# Editing an antibody Fv against LAMTOR4

The starting design was an antibody Fv, made of a heavy and a light variable domain, set against late endosomal/lysosomal adaptor and MAPK and MTOR activator 4 (LAMTOR4) from Chironomini. All structures and binding changes described here are a computational model's predictions, not experimental observations.

Target sequence: MNIFNAISSNLLGHLVVTSDGAVLASSGDLENDEKTSDILYKLINIASSLDPSVFQKNSLQRLTIAYDDFCYVVCFSNRKFYIAKKKILK

Starting design: VH: QVQLKESGPGLVAPSQSLSITCTVSGLSISKYRFNWVRQPPGKGLEWLGMIYRSGYVDYNSTLKSRLSISKDNSKSQIFLKMNSLQTIDDARYYCVRGGEEGIALAYWGQGTLVTVSA VL: QAVVTQESALTTSPGETVTLTCRSSTGAVTQFHFPNWVQEKPDHLFTGLIGATDNRAPGVPARFSGSLIGDKAALTITGAQTEDEAIYFCALRPFGDWVFGGGTKLTVL

A model of the two together, with the target as the first chain:
Amino acid sequence: MNIFNAISSNLLGHLVVTSDGAVLASSGDLENDEKTSDILYKLINIASSLDPSVFQKNSLQRLTIAYDDFCYVVCFSNRKFYIAKKKILK
Amino acid sequence: QVQLKESGPGLVAPSQSLSITCTVSGLSISKYRFNWVRQPPGKGLEWLGMIYRSGYVDYNSTLKSRLSISKDNSKSQIFLKMNSLQTIDDARYYCVRGGEEGIALAYWGQGTLVTVSA
Amino acid sequence: QAVVTQESALTTSPGETVTLTCRSSTGAVTQFHFPNWVQEKPDHLFTGLIGATDNRAPGVPARFSGSLIGDKAALTITGAQTEDEAIYFCALRPFGDWVFGGGTKLTVL
Repeated sequence: MNIFNAISSNLLGHLVVTSDGAVLASSGDLENDEKTSDILYKLINIASSLDPSVFQKNSLQRLTIAYDDFCYVVCFSNRKFYIAKKKILK
Repeated sequence: QVQLKESGPGLVAPSQSLSITCTVSGLSISKYRFNWVRQPPGKGLEWLGMIYRSGYVDYNSTLKSRLSISKDNSKSQIFLKMNSLQTIDDARYYCVRGGEEGIALAYWGQGTLVTVSA
Repeated sequence: QAVVTQESALTTSPGETVTLTCRSSTGAVTQFHFPNWVQEKPDHLFTGLIGATDNRAPGVPARFSGSLIGDKAALTITGAQTEDEAIYFCALRPFGDWVFGGGTKLTVL
């Protein structure tokens, strides 16, 4: 399932990143943006420490970081991070 | 044939700076990520940092004030600089190329020994 | 700061299955700690074996496998061979830094 196809009309940029930080694909506002991928990667690491029992029973589905006009959505699947920068419509 | 070769000063006086060069042959370094890792004598491994393809660097958080990692794609070289060396910095220093699909520490150079003489 | 803990030494015999473990002081090891396994052989010969918990590096024999077992990362050697005698390090990334365990010395007799 590709989160970028279902919501592409609001998509400002995307990253596909290996679990160790390599950018495999990118577009738009996030074109080759290794700094943003590294920061979001670290946030996922920290978030995985909130409740270890949650990760044993349930997988993390997504992390969303919302600002006034846009958000980052981060999903992890098949050893890759899928990152979208999306416009927030009001 | 891909090779990673570290070259450093061998001996460094206390309080001086360390510079190590990793020379890479057999591939374009612009396409890969590289790590620096060190091993003090008789001890375990310590990660120093990683340089991304773009030149963005992620430093070990406890050492970052003393470290600088950079590269020159045209010379196929990755550089480690470390300031204010003390005897606790004695180690073999390794250049490590990242692999594919989460294999972060895949391919290692032979390392170069650095001794801080008192 | 995170401390990563491994068995200091293990002994096995050719043909036996042995499992090395990797624990974090930060809590249970998950896929988001990105367990990696590295082999050190004499004269400072380091080779990456496993990354992202269970992904085997190219050229690494199939007898090496990675997993999560309970709250630990694990490296399993199914049918150990004498050339597998080495020191095995795990590396985890609990807070954005890579942290190595102390290494497990595996003896194959």

Numbering runs sequentially along each chain and does not follow an antibody scheme. Antibody residues are marked heavy or light.

The heavy chain's CDR-H2 lay against a target helix, with heavy Tyr52, Arg53, Ser54, Tyr56 and Asp58 spread over the target's Glu34, Lys35, Asp38 and Lys42. In CDR-L1, light Phe32 and Phe34 rested on a largely hydrophobic patch that included target Tyr41, Ile44, Phe76 and Phe81. Salt bridges joined heavy Arg33 to target Asp20, heavy Glu101 to target Lys80, light Asp54 to target Arg79, and light Arg93 to target Asp38.

Each round edited the best design so far, called the parent sequence, and was compared with it.

## Round 1: heavy R53Y

Heavy R53Y, in CDR-H2, left predicted binding essentially unchanged. The arginine had formed a salt bridge with target Glu34 and a hydrogen bond to the backbone of target Val23. Tyrosine gave up both and lay against target Ala22, while the backbone hydrogen bond to Glu34 survived. Either the new packing compensated or the salt bridge was worth little. The edit was not kept.

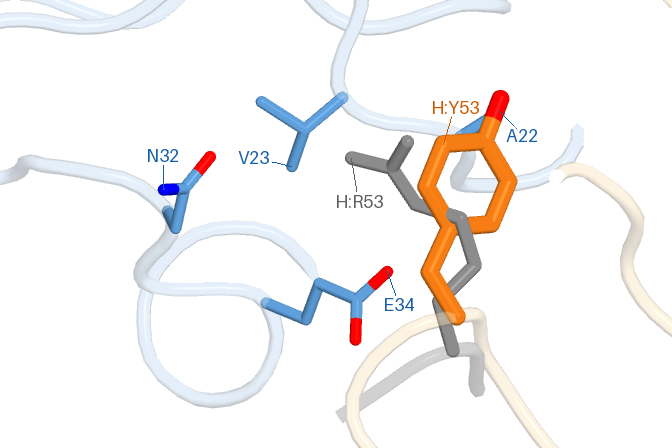
Heavy R53Y near target Ala22, Val23, Asn32 and Glu34, with the old side chain in gray, the new one in orange and target residues in blue. Here and below, any dashes link polar atoms that lie close in one sampled model; some don't hold up in repeat predictions, and the text doesn't count them.

## Round 2: light F34A

Light F34A, in CDR-L1, was predicted to boost binding. The phenylalanine had touched target Ser19, Tyr41, Phe76 and Phe81, whereas alanine sat against target Asp20. Light Arg93 gained a hydrogen bond to the Asp20 backbone, and light Trp98 also came into contact with that residue. Despite its many neighbours, the ring may have been holding the light chain away from this target loop. The edit entered the parent sequence.

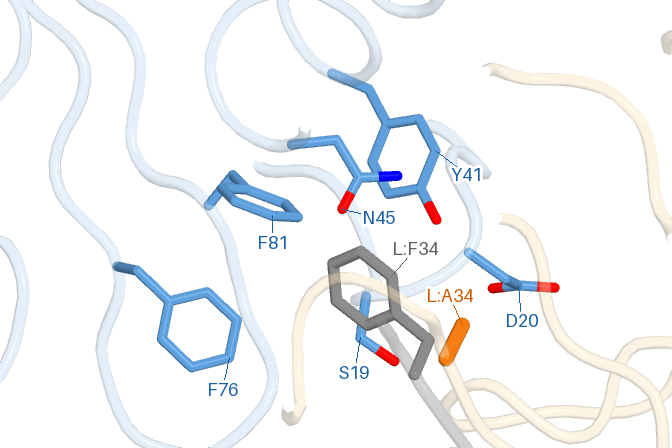
Light F34A with target Ser19, Asp20, Tyr41, Asn45, Phe76 and Phe81.

## Round 3: heavy I103R

With heavy I103R in CDR-H3, predicted binding stayed about level. Isoleucine had only grazed target Asp20, and arginine did the same, forming no salt bridge despite its complementary charge. The edit was set aside.

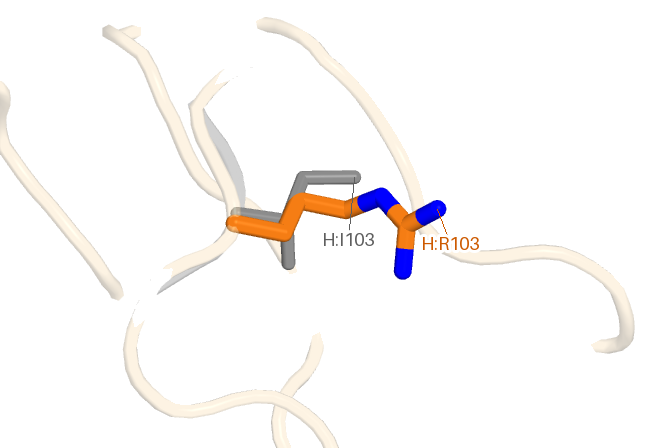
Heavy I103R, with no target residue near enough to be drawn.

## Round 4: heavy G99T

Heavy G99T, in CDR-H3, gave a predicted gain. Neither glycine nor threonine made lasting contact with the target, but the bonding around target Asp20 changed. It gained hydrogen bonds from light Asn36 and the backbones of heavy Ala104 and light Ala52, while losing its salt bridge with heavy Arg33 and its backbone bond to light Arg93.

Threonine restricts a backbone more than glycine does, so it may have acted indirectly, shaping the loop and the cradle around Asp20. The edit was carried forward.

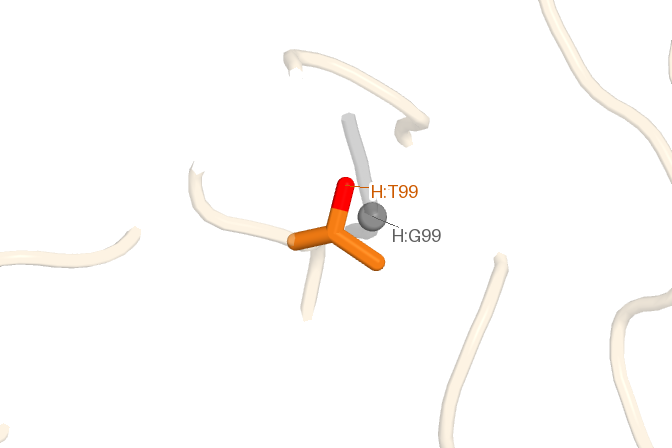
Heavy G99T, with no target residue within drawing range.

## Round 5: light P94L

Light P94L, in CDR-L3, made no real difference to predicted binding. Both side chains merely brushed target Asn45. The backbones of light Phe95 and Gly96 gained hydrogen bonds to Asn45, while that of light Phe32 lost one to target Tyr41, in what looked like an even exchange. Proline was retained.

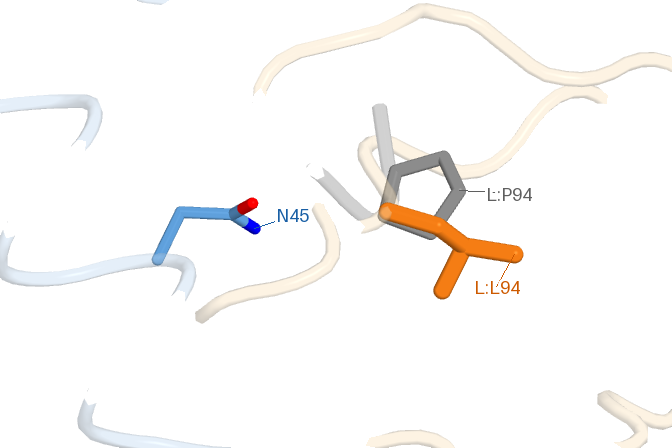
Light P94L beside target Asn45.

## Round 6: light T53S

Predicted binding held steady after light T53S in CDR-L2. Threonine had scarcely reached target Arg79. Serine lay against it, hydrogen-bonded to its backbone and also bonded to target Ser19. The contacts did not explain why these additions brought no benefit, and the edit was dropped.

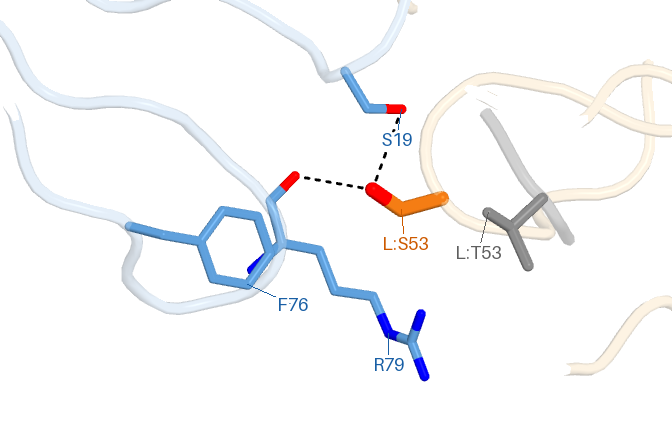
Light T53S with target Ser19, Phe76 and Arg79.

## Round 7: heavy Y56A

Heavy Y56A, in CDR-H2, was predicted to diminish binding sharply. Tyrosine had covered target Lys35 and Asp38 and hydrogen-bonded to Asp38, but alanine hardly reached even Lys35. Heavy Arg33 found a salt bridge with target Glu34, which did not make up the difference. The large side chain probably provided a broad contact with the helix that a methyl group could not replace. Tyrosine stayed.

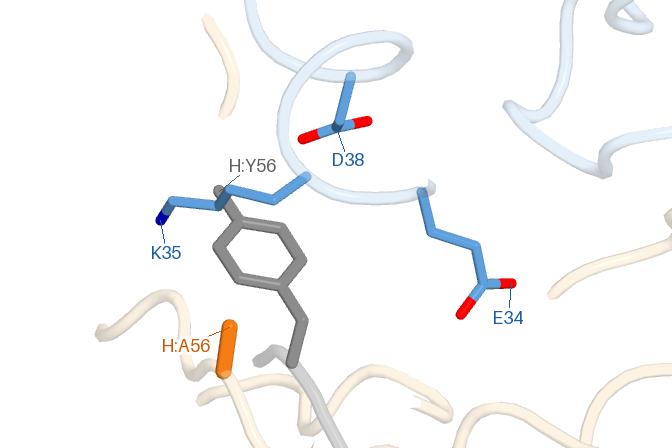
Heavy Y56A with target Glu34, Lys35 and Asp38.

## Round 8: light A52M

Light A52M, in CDR-L2, was neutral for predicted binding. Methionine kept alanine's backbone hydrogen bond to target Asp20 and added contact with target Thr18 and Asp20, while light Phe32 lost its backbone bond to target Tyr41. There was apparently room for a longer side chain, but little reward for laying a hydrophobic one on polar residues. It was not adopted.

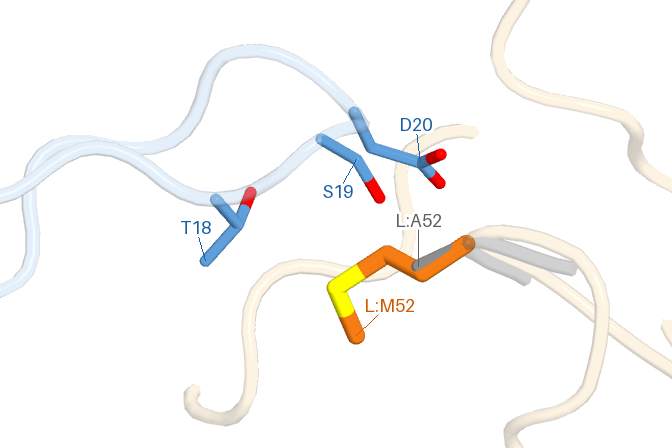
Light A52M with target Thr18, Ser19 and Asp20.

## Round 9: light D54Q

Light D54Q, in CDR-L2, produced neither a predicted gain nor a loss. Aspartate's salt bridge with target Arg79 gave way to simple contact through glutamine. Charge pairs on flexible loops often add little because water competes for both partners, which may have applied here. The parent sequence kept aspartate.

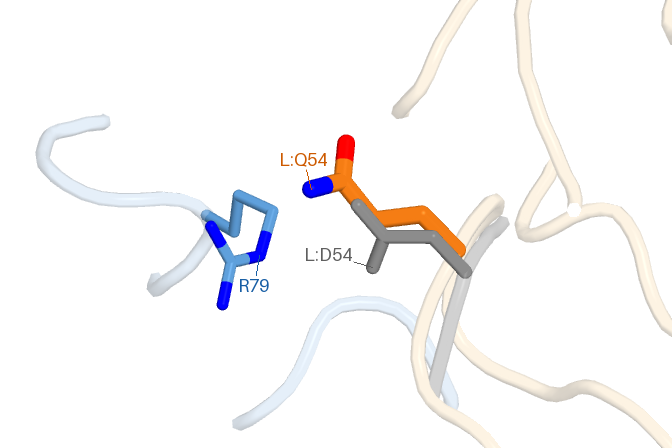
Light D54Q beside target Arg79.

## Round 10: heavy S54H, light Q31T and light A34K

Together, heavy S54H, light Q31T and light A34K brought a large predicted loss. The model could no longer place the antibody with confidence, so the new contacts could not be read. Previously, heavy Ser54 had hydrogen-bonded to target Glu34, light Ala34 had sat against target Asp20, and light Gln31 had skimmed target Ser19 and Arg79.

Histidine and lysine each put bulk where a small residue had fitted closely, so crowding was plausible, but this round could not single out a cause. None of the edits was kept.

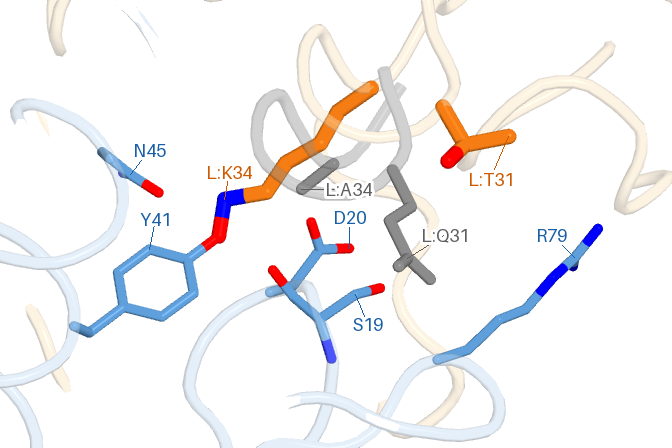
Light A34K and Q31T with target Ser19, Asp20, Tyr41, Asn45 and Arg79.

## Round 11: heavy D58T, E101Y and I103P

Heavy D58T in CDR-H2, with heavy E101Y and I103P in CDR-H3, was predicted to boost binding. Heavy Asp58 had formed a salt bridge with target Lys42 but also sat close to the like charge of target Asp38. Threonine removed that pairing of negative charges, still touched Asp38 and hydrogen-bonded to Lys42.

Heavy Tyr101 rested on target Leu24, which the glutamate had only brushed, while heavy Pro103 remained marginal to target Asp20. The hydrogen bonds from heavy Tyr56 to Asp38 and from heavy Ala104 to Asp20 were lost. Reduced repulsion, added packing or a stiffer loop could each have helped. All three edits entered the parent sequence.

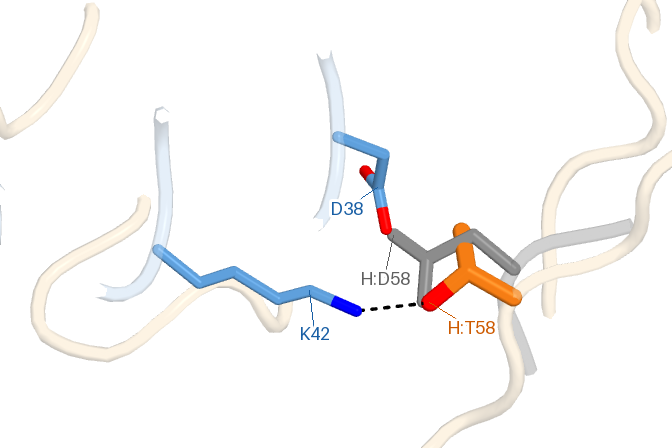
Heavy D58T with target Asp38 and Lys42.

## Round 12: heavy Y56Q

A large predicted loss followed heavy Y56Q. Tyrosine had lain across target Lys35 and Asp38. Glutamine touched target Glu34 and Lys35 and hydrogen-bonded to the Lys35 backbone, but left Asp38. Heavy Thr58 also lost its bond to target Lys42.

Alanine and glutamine had both given up the contact with Asp38, suggesting that this position needed the ring's broad surface more than a polar group. The edit was discarded.

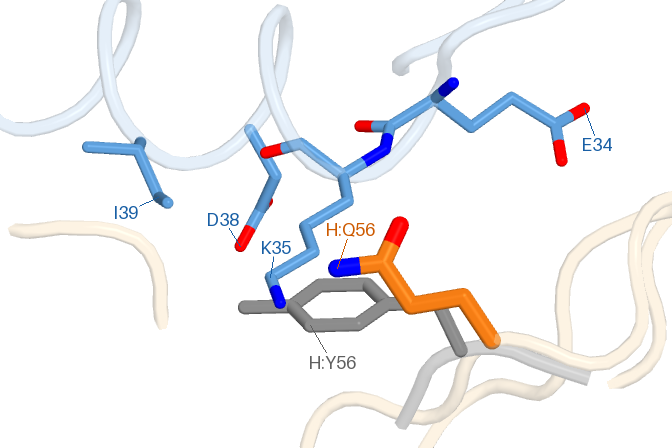
Heavy Y56Q with target Glu34, Lys35, Asp38 and Ile39.

## Round 13: heavy R53L, heavy Y101E and light Q31G

The combination of heavy R53L, heavy Y101E and light Q31G left predicted binding much as it was. Heavy Leu53 lost arginine's salt bridge with target Glu34 and its hydrogen bond to target Asn32 but, like tyrosine earlier, kept the backbone bond to Glu34. Heavy Glu101 still touched target Leu24, and light Gly31 gave up most of the contact with target Phe76.

Unless opposing effects cancelled, none of the replaced side chains was essential, which cast doubt on heavy Tyr101 as the source of the predicted gain in round 11. The parent sequence was unchanged.

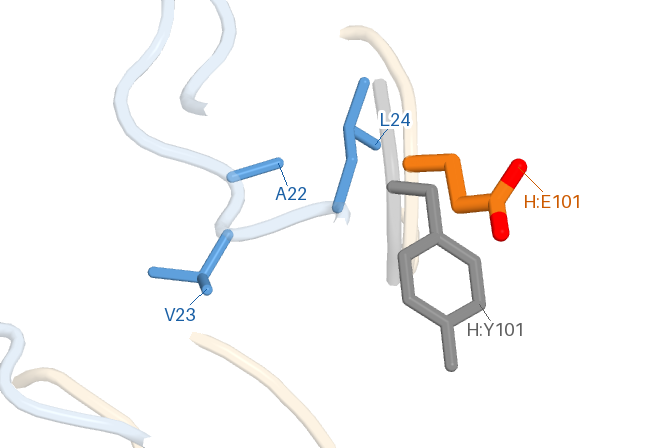
Heavy Y101E with target Ala22, Val23 and Leu24.

## Round 14: light Q31Y

Light Q31Y, in CDR-L1, had no clear effect on predicted binding. Tyrosine kept glutamine's contact with target Phe76 and also lay against target Arg79, forming a hydrogen bond to it. As in round 6, extra contact with that arginine earned nothing evident. The edit was left out.

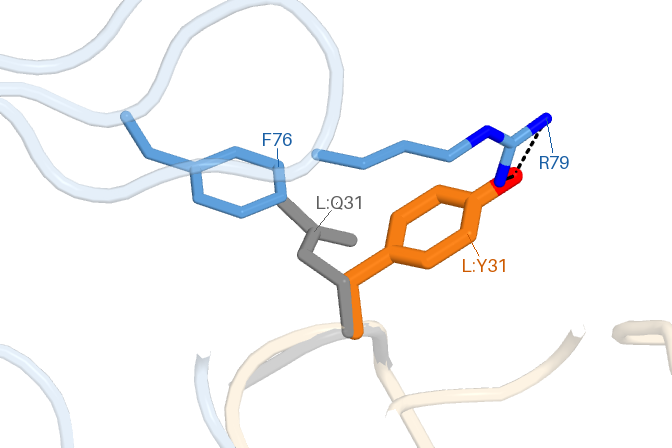
Light Q31Y with target Phe76 and Arg79.

## Round 15: heavy Y52W, heavy Y56F and light G96P

Heavy Y52W, heavy Y56F and light G96P were jointly predicted to diminish binding. Heavy Trp52 still covered target Gly21, Glu34 and Asp38 but lacked tyrosine's hydrogen bond to Asp38. Heavy Phe56 preserved the packing on target Lys35 and Asp38, and light Pro96 in CDR-L3, like glycine, was only loosely near target Lys42.

Elsewhere, heavy Thr58 lost its bond to Lys42, light Phe32 lost its backbone bond to target Asn45, and light Trp98 left target Asp20. The missing hydroxyl at heavy position 52 or a distorted CDR-L3 could have contributed, though no edit was isolated. The set was not kept.

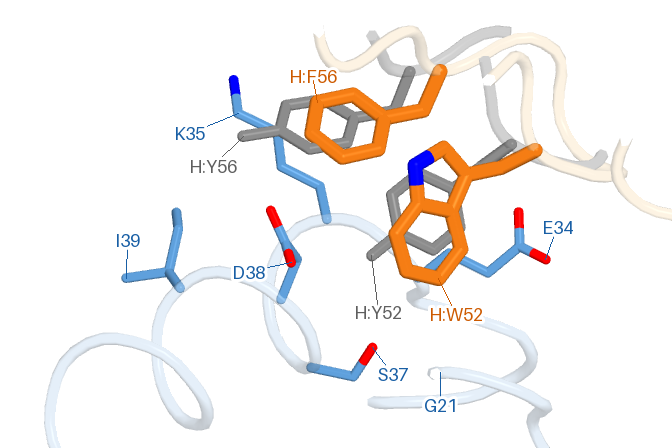
Heavy Y52W and Y56F with target Gly21, Glu34, Lys35, Ser37, Asp38 and Ile39.

## Round 16: light Q31T

On its own, light Q31T left predicted binding about the same. Threonine touched target Phe76, as glutamine had, and also target Arg79. This tolerance pointed to heavy S54H, light A34K or both as the likelier trouble in round 10, although the parent sequence had changed since then. The edit was not carried forward.

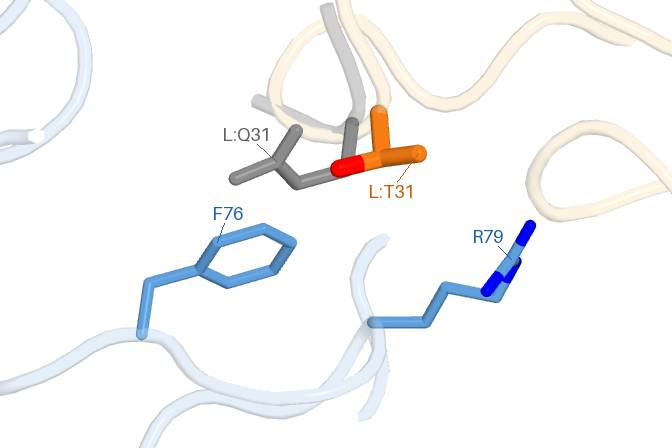
Light Q31T with target Phe76 and Arg79.

## Sequence and complex

The best design overall came from round 11 and carried light F34A with heavy D58T, G99T, E101Y and I103P. It showed a large predicted gain over the start, and its interface was modelled with confidence.

Final design: VH: QVQLKESGPGLVAPSQSLSITCTVSGLSISKYRFNWVRQPPGKGLEWLGMIYRSGYVTYNSTLKSRLSISKDNSKSQIFLKMNSLQTIDDARYYCVRGTEYGPALAYWGQGTLVTVSA VL: QAVVTQESALTTSPGETVTLTCRSSTGAVTQFHAPNWVQEKPDHLFTGLIGATDNRAPGVPARFSGSLIGDKAALTITGAQTEDEAIYFCALRPFGDWVFGGGTKLTVL

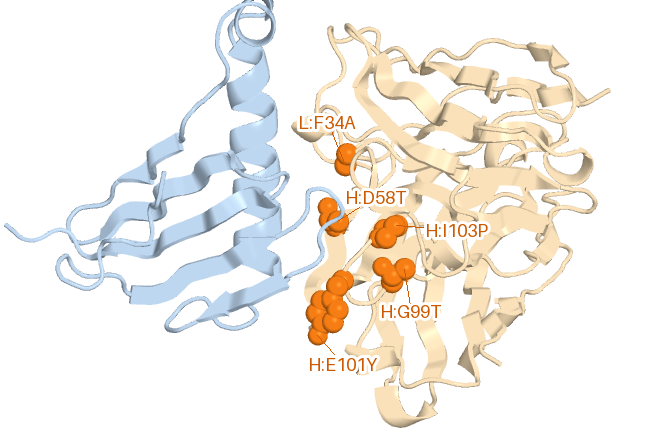
The whole final complex, with the target in pale blue, the antibody in pale orange and side chains that differ from the start as orange spheres.

## What this target wants from a binder

Along the target helix, the predictions favored tyrosine at heavy 56, lying across target Lys35 and Asp38, and strongly disfavored alanine or glutamine there. With less certainty, because the edits came in groups, they favored hydrogen-bonding heavy Tyr52, small heavy Ser54 and neutral heavy Thr58, which reached target Lys42 without setting a negative charge beside Asp38.

Around target Ser19 and Asp20, the predictions favored a close fit: alanine over phenylalanine at light 34, and threonine over glycine at heavy 99, with light Asn36 and the light Ala52 backbone bonding to Asp20. Bulk at light 34 looked best avoided. Light Phe32 on the hydrophobic patch and light Arg93 paired with target Asp38 also carried the modelled interface, though neither was tested by an edit.

Heavy 53 and 103 and light 31, 52, 53, 54 and 94 tolerated the single edits tried. The predictions gave little reason to chase further contacts with target Arg79, and more reason to protect the ring on the helix and the snug fit around the Asp20 loop.